A binder for this site on flavin reductase from Actinomycetes had to deal with two kinds of chemistry at once. The mostly helical surface mixed aromatic and aliphatic side chains, which favor burial, with histidines and aspartates, which are costly to cover unless a polar partner replaces the water they lose.

The target sequence was: MSRHGVPPVAVGPKMPSEHLPLRPLWLCRRCGQPWPCGAAKLALLAEYREVPVSLFLYLASCLHDAIDDLHRLNPSVTGSAAELFDRFLGWPARVACPPRA

The starting design, a helical minibinder of 94 residues, was: ESLEKGLKRFFDIVDFFMDSGESDWLGLLIVAIKLLKKARIFIKESGDKKLKKAVKDFLKRLKKKHGKRFEKNFKKLDKKIKKDYEEVEKKVFA

Backbone model:
């Protein structure tokens, strides 16, 4: 019973963490915080540490989908798009964007 | 921060990678077009002239600075993404 009775913590393929986004609200599947949560950020930085453009493309694709999802839920919400840009792309941008100044 | 500022930052990062000899140029173009489509919706709803200018400036840079690679990669895009780009360009310069 113990093997069958314990819901498995979903550990997907090597690159996905348990802290995956739950659409359309874009909450973390595991902790319920807005995705990417702290744990998701750490996992993404570790996974993509040698391929910063790939992290940028992934997060930009997520941002595209999140804007789409929120627009479907509430078409008049333009202010939240600025928050989404910062939420998805603001945190790794200093690492992924080489110094210009 | 403002949506215009966030979008400019996104465009600057795309431009940097396009300039750096990055091999996934097509991926950068695809993502840029997808977010340009969203930006056009926000311009239409808000009337934000700074946001519109930021989109115009990026489109001009794509064609002028990156023109040869843009044309080569644009031909590789699927029909829907080509159409999305053309609609953004039409609406922003109208």
């Amino acid at each position: 019973m113990s093997r069958h009775g314990v819901p498995p913590v979903a550990v997907g393929p090597k690159m996905p963490s348990e802290h995956l986004p739950l659409r359309p609200l874009w909450l973390c599947r595991r902790c319920g915080q807005p995705w990417p949560c702290g744990a998701a950020k750490l996992a993404l930085l570790a996974e993509y540490r040698e391929v910063p453009v790939s992290l940028f493309l992934y997060l930009a694709s997520c941002l595209h989908d999140a804007i789409d999802d929120l627009h479907r839920l509430n078409p008049s919400v333009t202010g939240s798009a600025a928050e989404l840009f910062d939420r998805f792309l603001g945190w790794p941008a200093r690492v992924a964007c080489p110094p210009r100044a | 921060e403002s949506l215009e500022k966030g979008l400019k930052r996104f465009f600057d990062i795309v431009d940097f990678f396009m300039d750096s000899g990055e091999s996934d140029w097509l991926g950068l173009l695809i993502v840029a077009i997808k977010l340009l489509k969203k930006a056009r919706i926000f311009i239409k709803e808000s009337g934000d002239k700074k946001l519109k200018k930021a989109v115009k400036d990026f489109l001009k840079r794509l064609k002028k600075k990156h023109g040869k690679r843009f044309e080569k990669n644009f031909k590789k895009l699927d029909k829907k993404i080509k159409k999305d780009y053309e609609e953004v360009e039409k609406k922003v310069f109208a």

All structures and mutation effects came from computation, and none was measured in an experiment. Each mutant of the binder was compared with the reference, the best design up to that point. The starting design, which had no reliably predicted position on the target, was the initial reference.

The first mutant, L3V with G27V, ranked lower. It shortened a hydrophobic side chain in helix 1 and added one in helix 2 where glycine had none. Like the start, it could not be placed on the target with confidence, so no contact explained the difference.

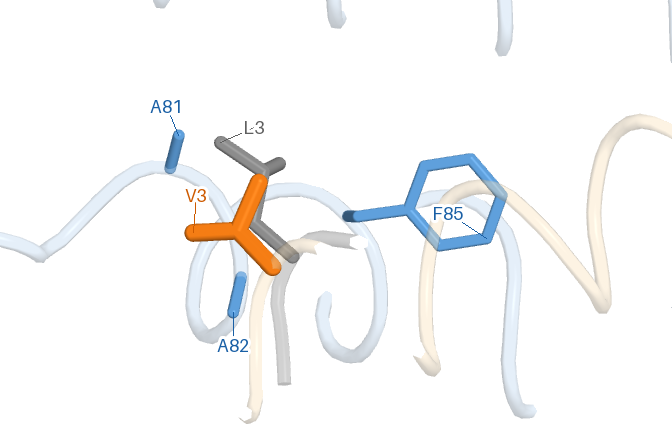
L3V is shown with target A81, A82 and F85, with the old side chain in gray, the new one in orange and target residues in blue. Here and below, any dashes link polar atoms that lie close in one sampled model; the discussion ignores those that don't recur across predictions.

S2K, F10L and K38E together were predicted to impair binding. They put a positive charge in the N-terminal loop, removed an aromatic ring from helix 1 and reversed a charge on helix 2. The binding mode stayed uncertain, and the effects of shape and charge could not be separated.

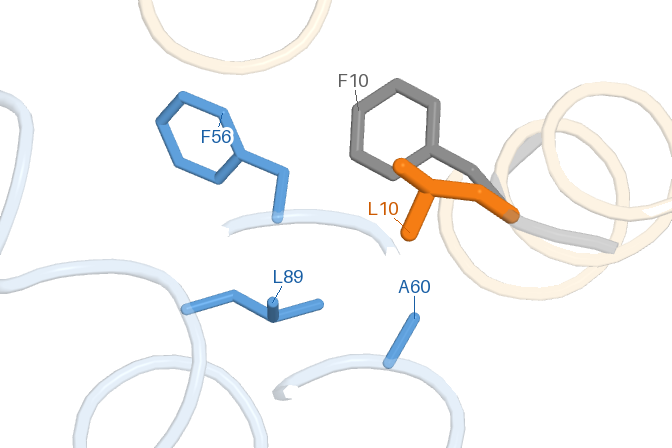
F10L is shown with target F56, A60 and L89, with the reference binder superimposed on the mutant's pose.

F17L with E22D came out behind in the prediction. Both mutations kept the general character of the residue while making it smaller, one a hydrophobic group in helix 1 and the other an acid in the following loop. No dependable interface emerged.

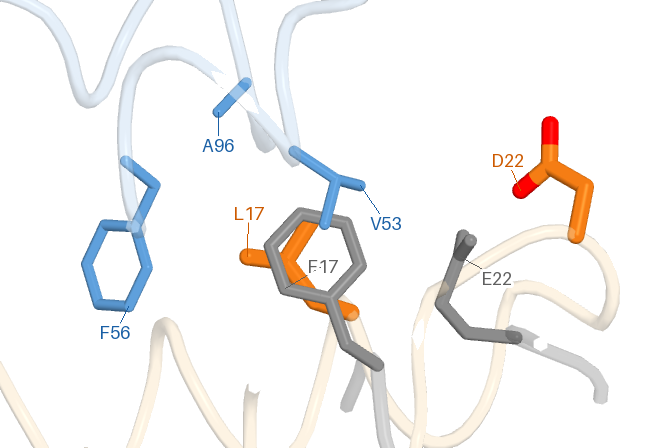
F17L and E22D appear with target V53, F56 and A96.

The pair L7K and E22F was expected to hurt. A leucine in helix 1 became charged, while the loop acid became aromatic. Such exchanges can upset which parts of a small protein face water, although without a settled pose this was only a guess.

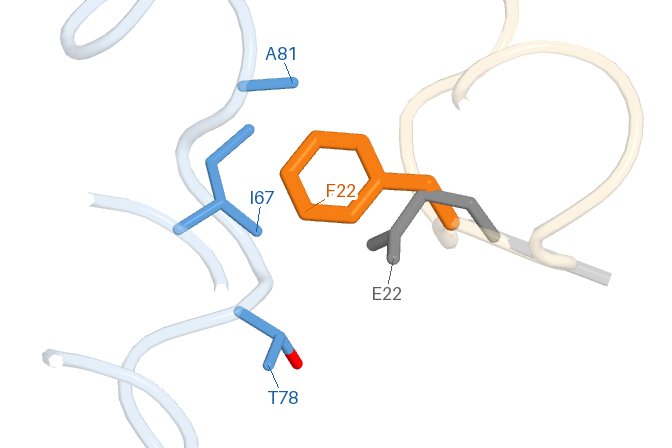
E22F is drawn with target I67, T78 and A81, with the reference binder overlaid on the mutant's pose.

A mutant carrying E22I, I41A and E45F also ranked lower. Acids in the loop and helix 2 gave way to hydrophobic residues, and an isoleucine in helix 2 was cut back to alanine. The added hydrophobic groups did not produce a well-defined complex.

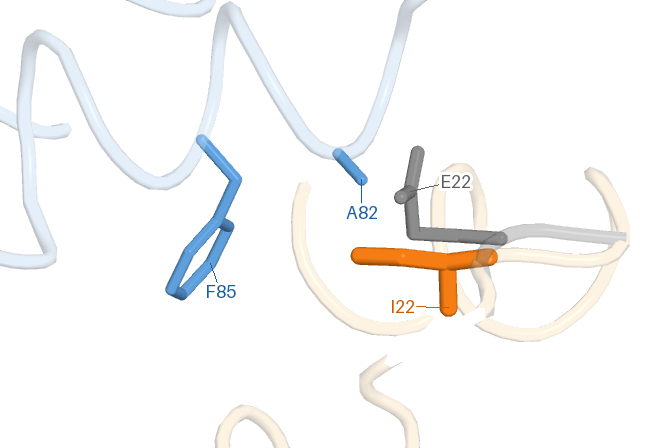
E22I is shown with target A82 and F85, with the reference binder superimposed on the mutant's pose.

Combining F17D with L28I was predicted to impair binding. Aspartate replaced a ring in helix 1 with a short charged group, and isoleucine moved a branch closer to the backbone of helix 2. Both generally suit helices less well than the residues they replaced, but there were no trustworthy contacts to interpret.

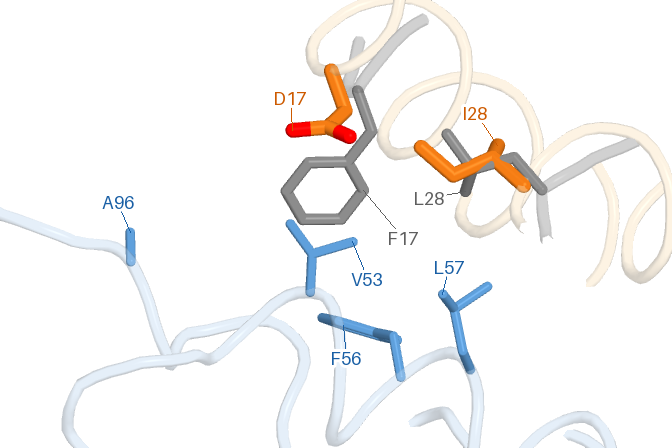
L28I and F17D appear with target V53, F56, L57 and A96.

D12Q and V31D came out behind the reference. In effect they moved a negative charge from helix 1 to a formerly hydrophobic position in helix 2. A carboxylate would be costly there if buried, though the uncertain placement left that open.

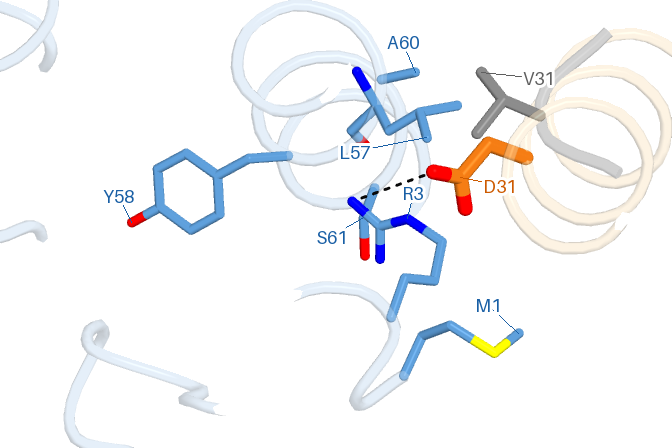
V31D is drawn with target M1, R3, L57, Y58, A60 and S61.

L28E, I81D and K91L were expected to hurt as a set. Hydrophobic residues in binder helices 2 and 4 became acids, and a lysine in helix 4 became leucine. The binder's own packing may have suffered, and it still had no clear docking position.

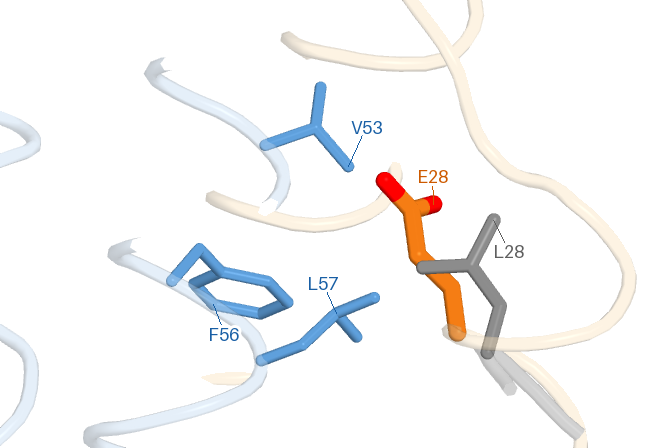
L28E is shown with target V53, F56 and L57.

With F10M, I41M and F42N, the design ranked lower. Flexible methionines replaced stiffer side chains in helices 1 and 2, and a small amide replaced a ring in helix 2. The modelled complex was too uncertain to show which change mattered.

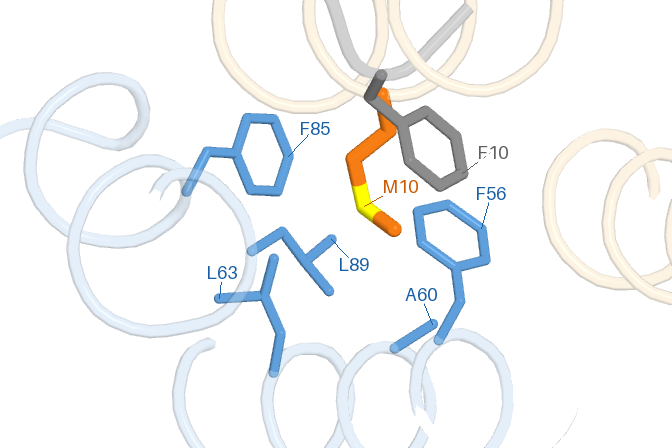
F10M appears with target F56, A60, L63, F85 and L89.

F17A with F42Y came out behind in the prediction. One mutation stripped a ring from helix 1, and the other added a hydroxyl to a ring in helix 2. Again no reliable contacts accounted for the result, and the starting design remained the reference.

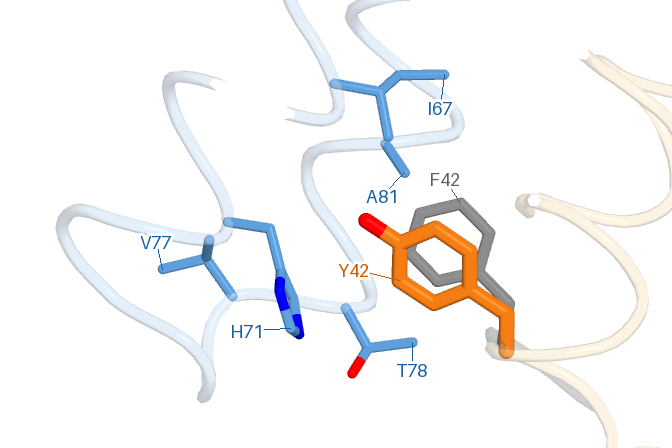
F42Y is drawn with target I67, H71, V77, T78 and A81.

K34H and L35S, neighbors in helix 2, were predicted to improve binding. The binder now took up a well-defined position in which both new residues met target H64: H34 packed against it and S35 formed a hydrogen bond to it. A small hydroxyl plausibly suited the polar imidazole better than a bulky leucine had, although the two mutations were not tested separately. Both were carried into the new reference.

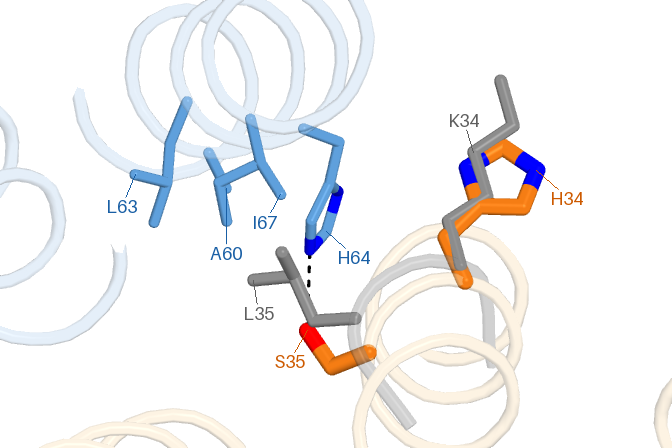
L35S and K34H are shown with target A60, L63, H64 and I67.

V31L with F42Y ranked far lower than this reference. In helix 2, binder V31 had rested against target L57 and A60, while binder F42 had lain against target I67, T78 and A81. With both side chains enlarged, the mutant no longer docked convincingly. Leucine may have crowded a close approach between helices, or the tyrosine hydroxyl may have lacked a partner in a largely nonpolar patch.

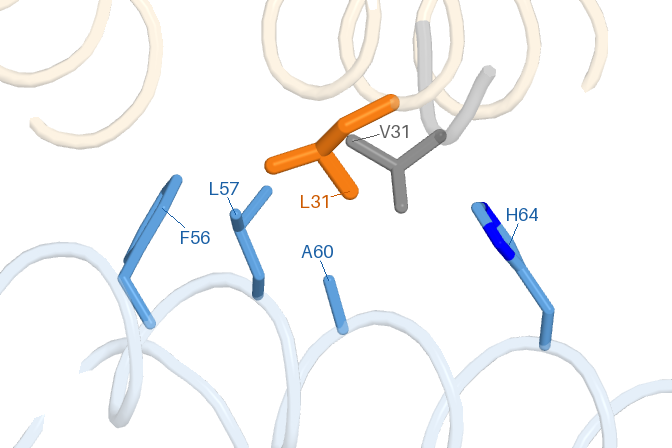
V31L appears with target F56, L57, A60 and H64.

G6S and V31Q were expected to hurt badly. Binder G6, in helix 1, had only grazed target F85, whereas V31 had supplied a compact hydrophobic contact with target L57 and A60. The defined binding mode disappeared. A longer, polar glutamine seemed a poor match for those aliphatic partners, though adding a side chain at position 6 could also have interfered.

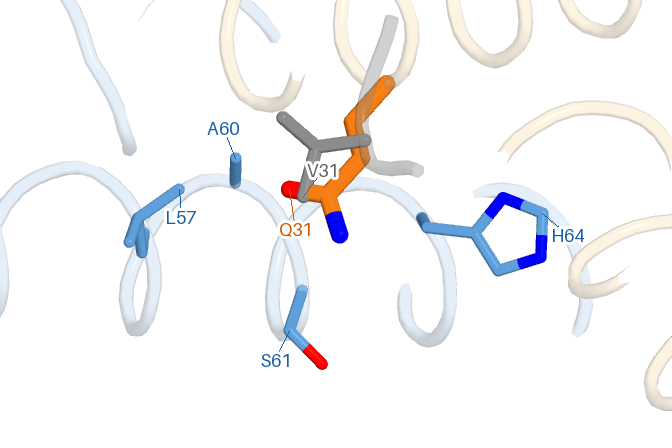
V31Q is drawn with target L57, A60, S61 and H64.

F17L with V31E came out far behind in the prediction. The ring of binder F17, in helix 1, had covered target P52, V53 and F56, and the mutant had no reliable pose. Leucine probably could not reproduce that broad contact, and glutamate brought a charge to the position facing target L57 and A60. Every mutant that replaced V31 had lost ground, which suggested a need for a small hydrophobic residue there, but each had carried a second mutation.

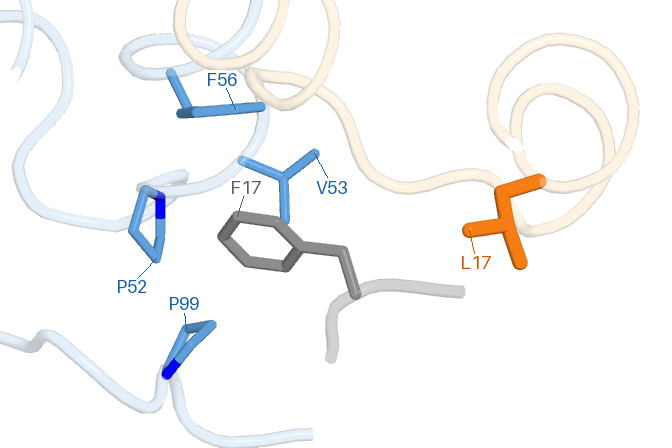
F17L is shown with target P52, V53, F56 and P99, with the mutant superimposed on the reference pose.

R9S, F10Y and F16Y, all in helix 1, were predicted to impair binding severely. Binder F10 had nestled against target F56, F85 and L89, while binder R9 and F16 had made only glancing contact with target G90 and P98, respectively. After the loss of a positive charge and the addition of two hydroxyls, the binder could no longer be placed with confidence. The earlier contacts did not reveal which mutation was responsible, and none was kept from this mutant.

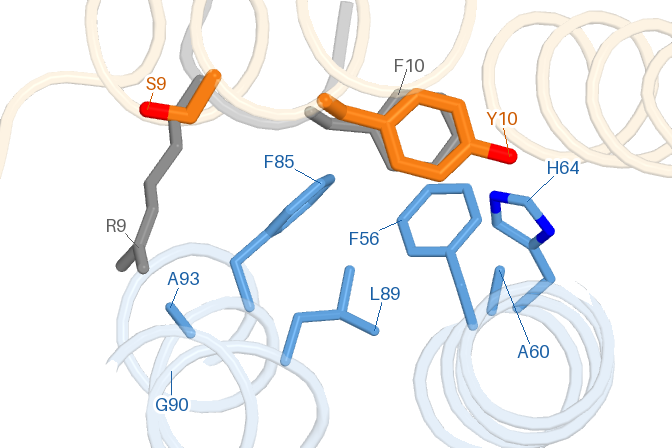
F10Y and R9S appear with target F56, A60, H64, F85, L89, G90 and A93, with the mutant overlaid on the reference pose.

H34K with K38H ranked far higher. Position 34 in helix 2 returned to its original lysine and still packed against target H64, so histidine there was not essential to the pose. One turn along, binder K38 had leaned on target H64 and I67 and formed a salt bridge with target D68. H38 kept that packing and made a hydrogen bond to D68 instead.

Elsewhere, binder F42 gained contact with target V77 and F85, while binder E1 came near target D86, a potentially unfavorable meeting of like charges. The shorter, stiffer histidine may have let helix 2 settle more snugly while still satisfying the aspartate, but the gain belonged to the pair. This mutant became the reference.

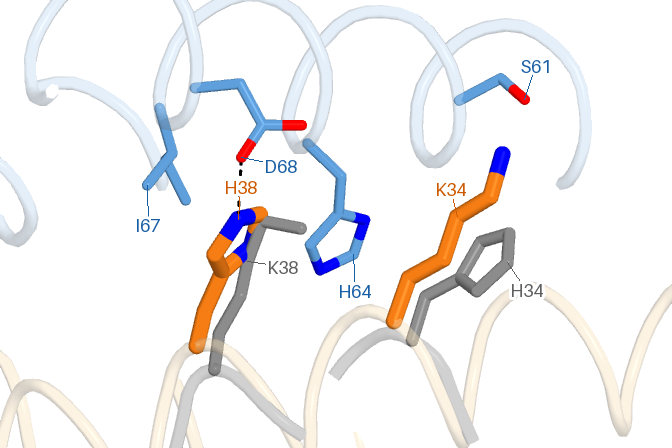
K38H and H34K are drawn with target S61, H64, I67 and D68.

F10Y, K34R and D48S together came out ahead in the prediction. In helix 1, binder F10 had contacted target F56, H64, F85 and L89. Y10 kept those partners, reached target A60 and L63 as well, and formed a hydrogen bond to H64. In helix 2, R34 preserved the lysine's packing against H64 and added salt bridges to target D65 and D68, an arrangement suited to arginine's broad guanidinium group. Binder position 48, in a loop, had no consistent contact with the target before or after. Binder I41 also gained packing against target H71, and binder E45 a hydrogen bond to target S76.

All three mutations were carried forward, with no way to credit any one alone. F10Y had earlier been part of a mutant that ranked far lower, so that loss probably reflected its companions, R9S and F16Y, or the different residues then at binder positions 34 and 38.

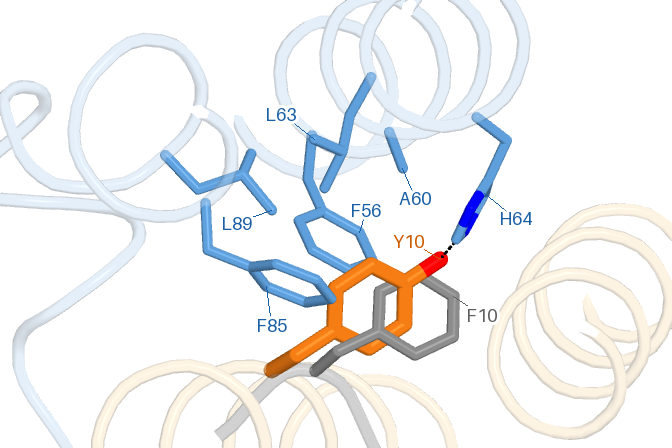
F10Y is shown with target F56, A60, L63, H64, F85 and L89.

S23G with S35V was expected to hurt considerably. Binder S23, in the loop before helix 2, had made no lasting contact, and glycine there just brushed target V53. Binder S35 had by now only lightly touched target H64, and valine packed against it more fully. Farther along helix 2, however, I41 lost its contact with target H71 and E45 lost its hydrogen bond to target S76. The branched side chain may have propped the helix away from the target, which would also fit the poorer showing of the starting design with leucine there. A more flexible loop could have contributed too. Neither mutation was kept.

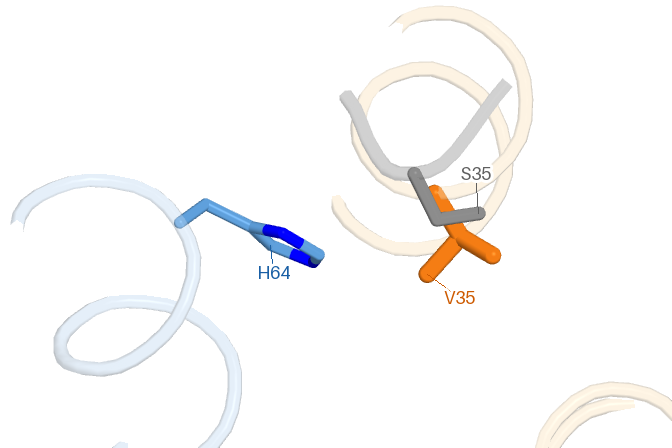
S35V appears with target H64.

The best design overall was therefore the reference carrying F10Y, K34R, L35S, K38H and D48S relative to the start. It ranked far higher than the starting design and had a confidently predicted interface.

Its sequence was: ESLEKGLKRYFDIVDFFMDSGESDWLGLLIVAIRSLKHARIFIKESGSKKLKKAVKDFLKRLKKKHGKRFEKNFKKLDKKIKKDYEEVEKKVFA

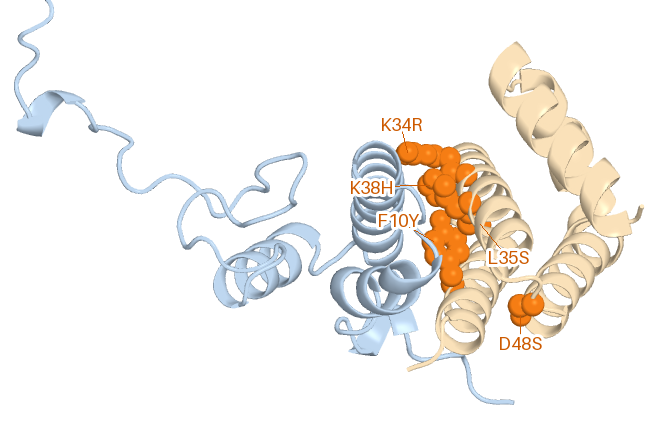
The whole final complex is shown with the target in pale blue, the binder in pale orange and the side chains that differ from the start as orange spheres.

The predictions favored a binder that laid two helices across the site, with hydrophobic packing around a polar center. On helix 1, binder L3 and L7 covered target F85, while binder I13, V14 and F17 gathered around target F56. On helix 2, binder L28 and V31 met target L57, and the ring of binder F42 spanned target I67, V77, T78, A81 and F85. Nearby, binder I41 rested on target H71, and binder E45 made hydrogen bonds to the target loop from S76 to T78. At the center, target H64, D65 and D68 were best matched by side chains able both to pack and to make polar bonds: tyrosine at binder position 10, arginine at 34 and histidine at 38, with a small serine at 35.

The predictions disfavored mutants with a larger or polar residue at binder position 31, a hydrophobic one at 35, or a replacement for phenylalanine at 17 or 42. Because mutations always came in groups, these preferences remained inferences. Overall, the modelling favored keeping the hydrophobic contacts closely fitted and giving target H64 and its neighboring aspartates polar partners without crowding them.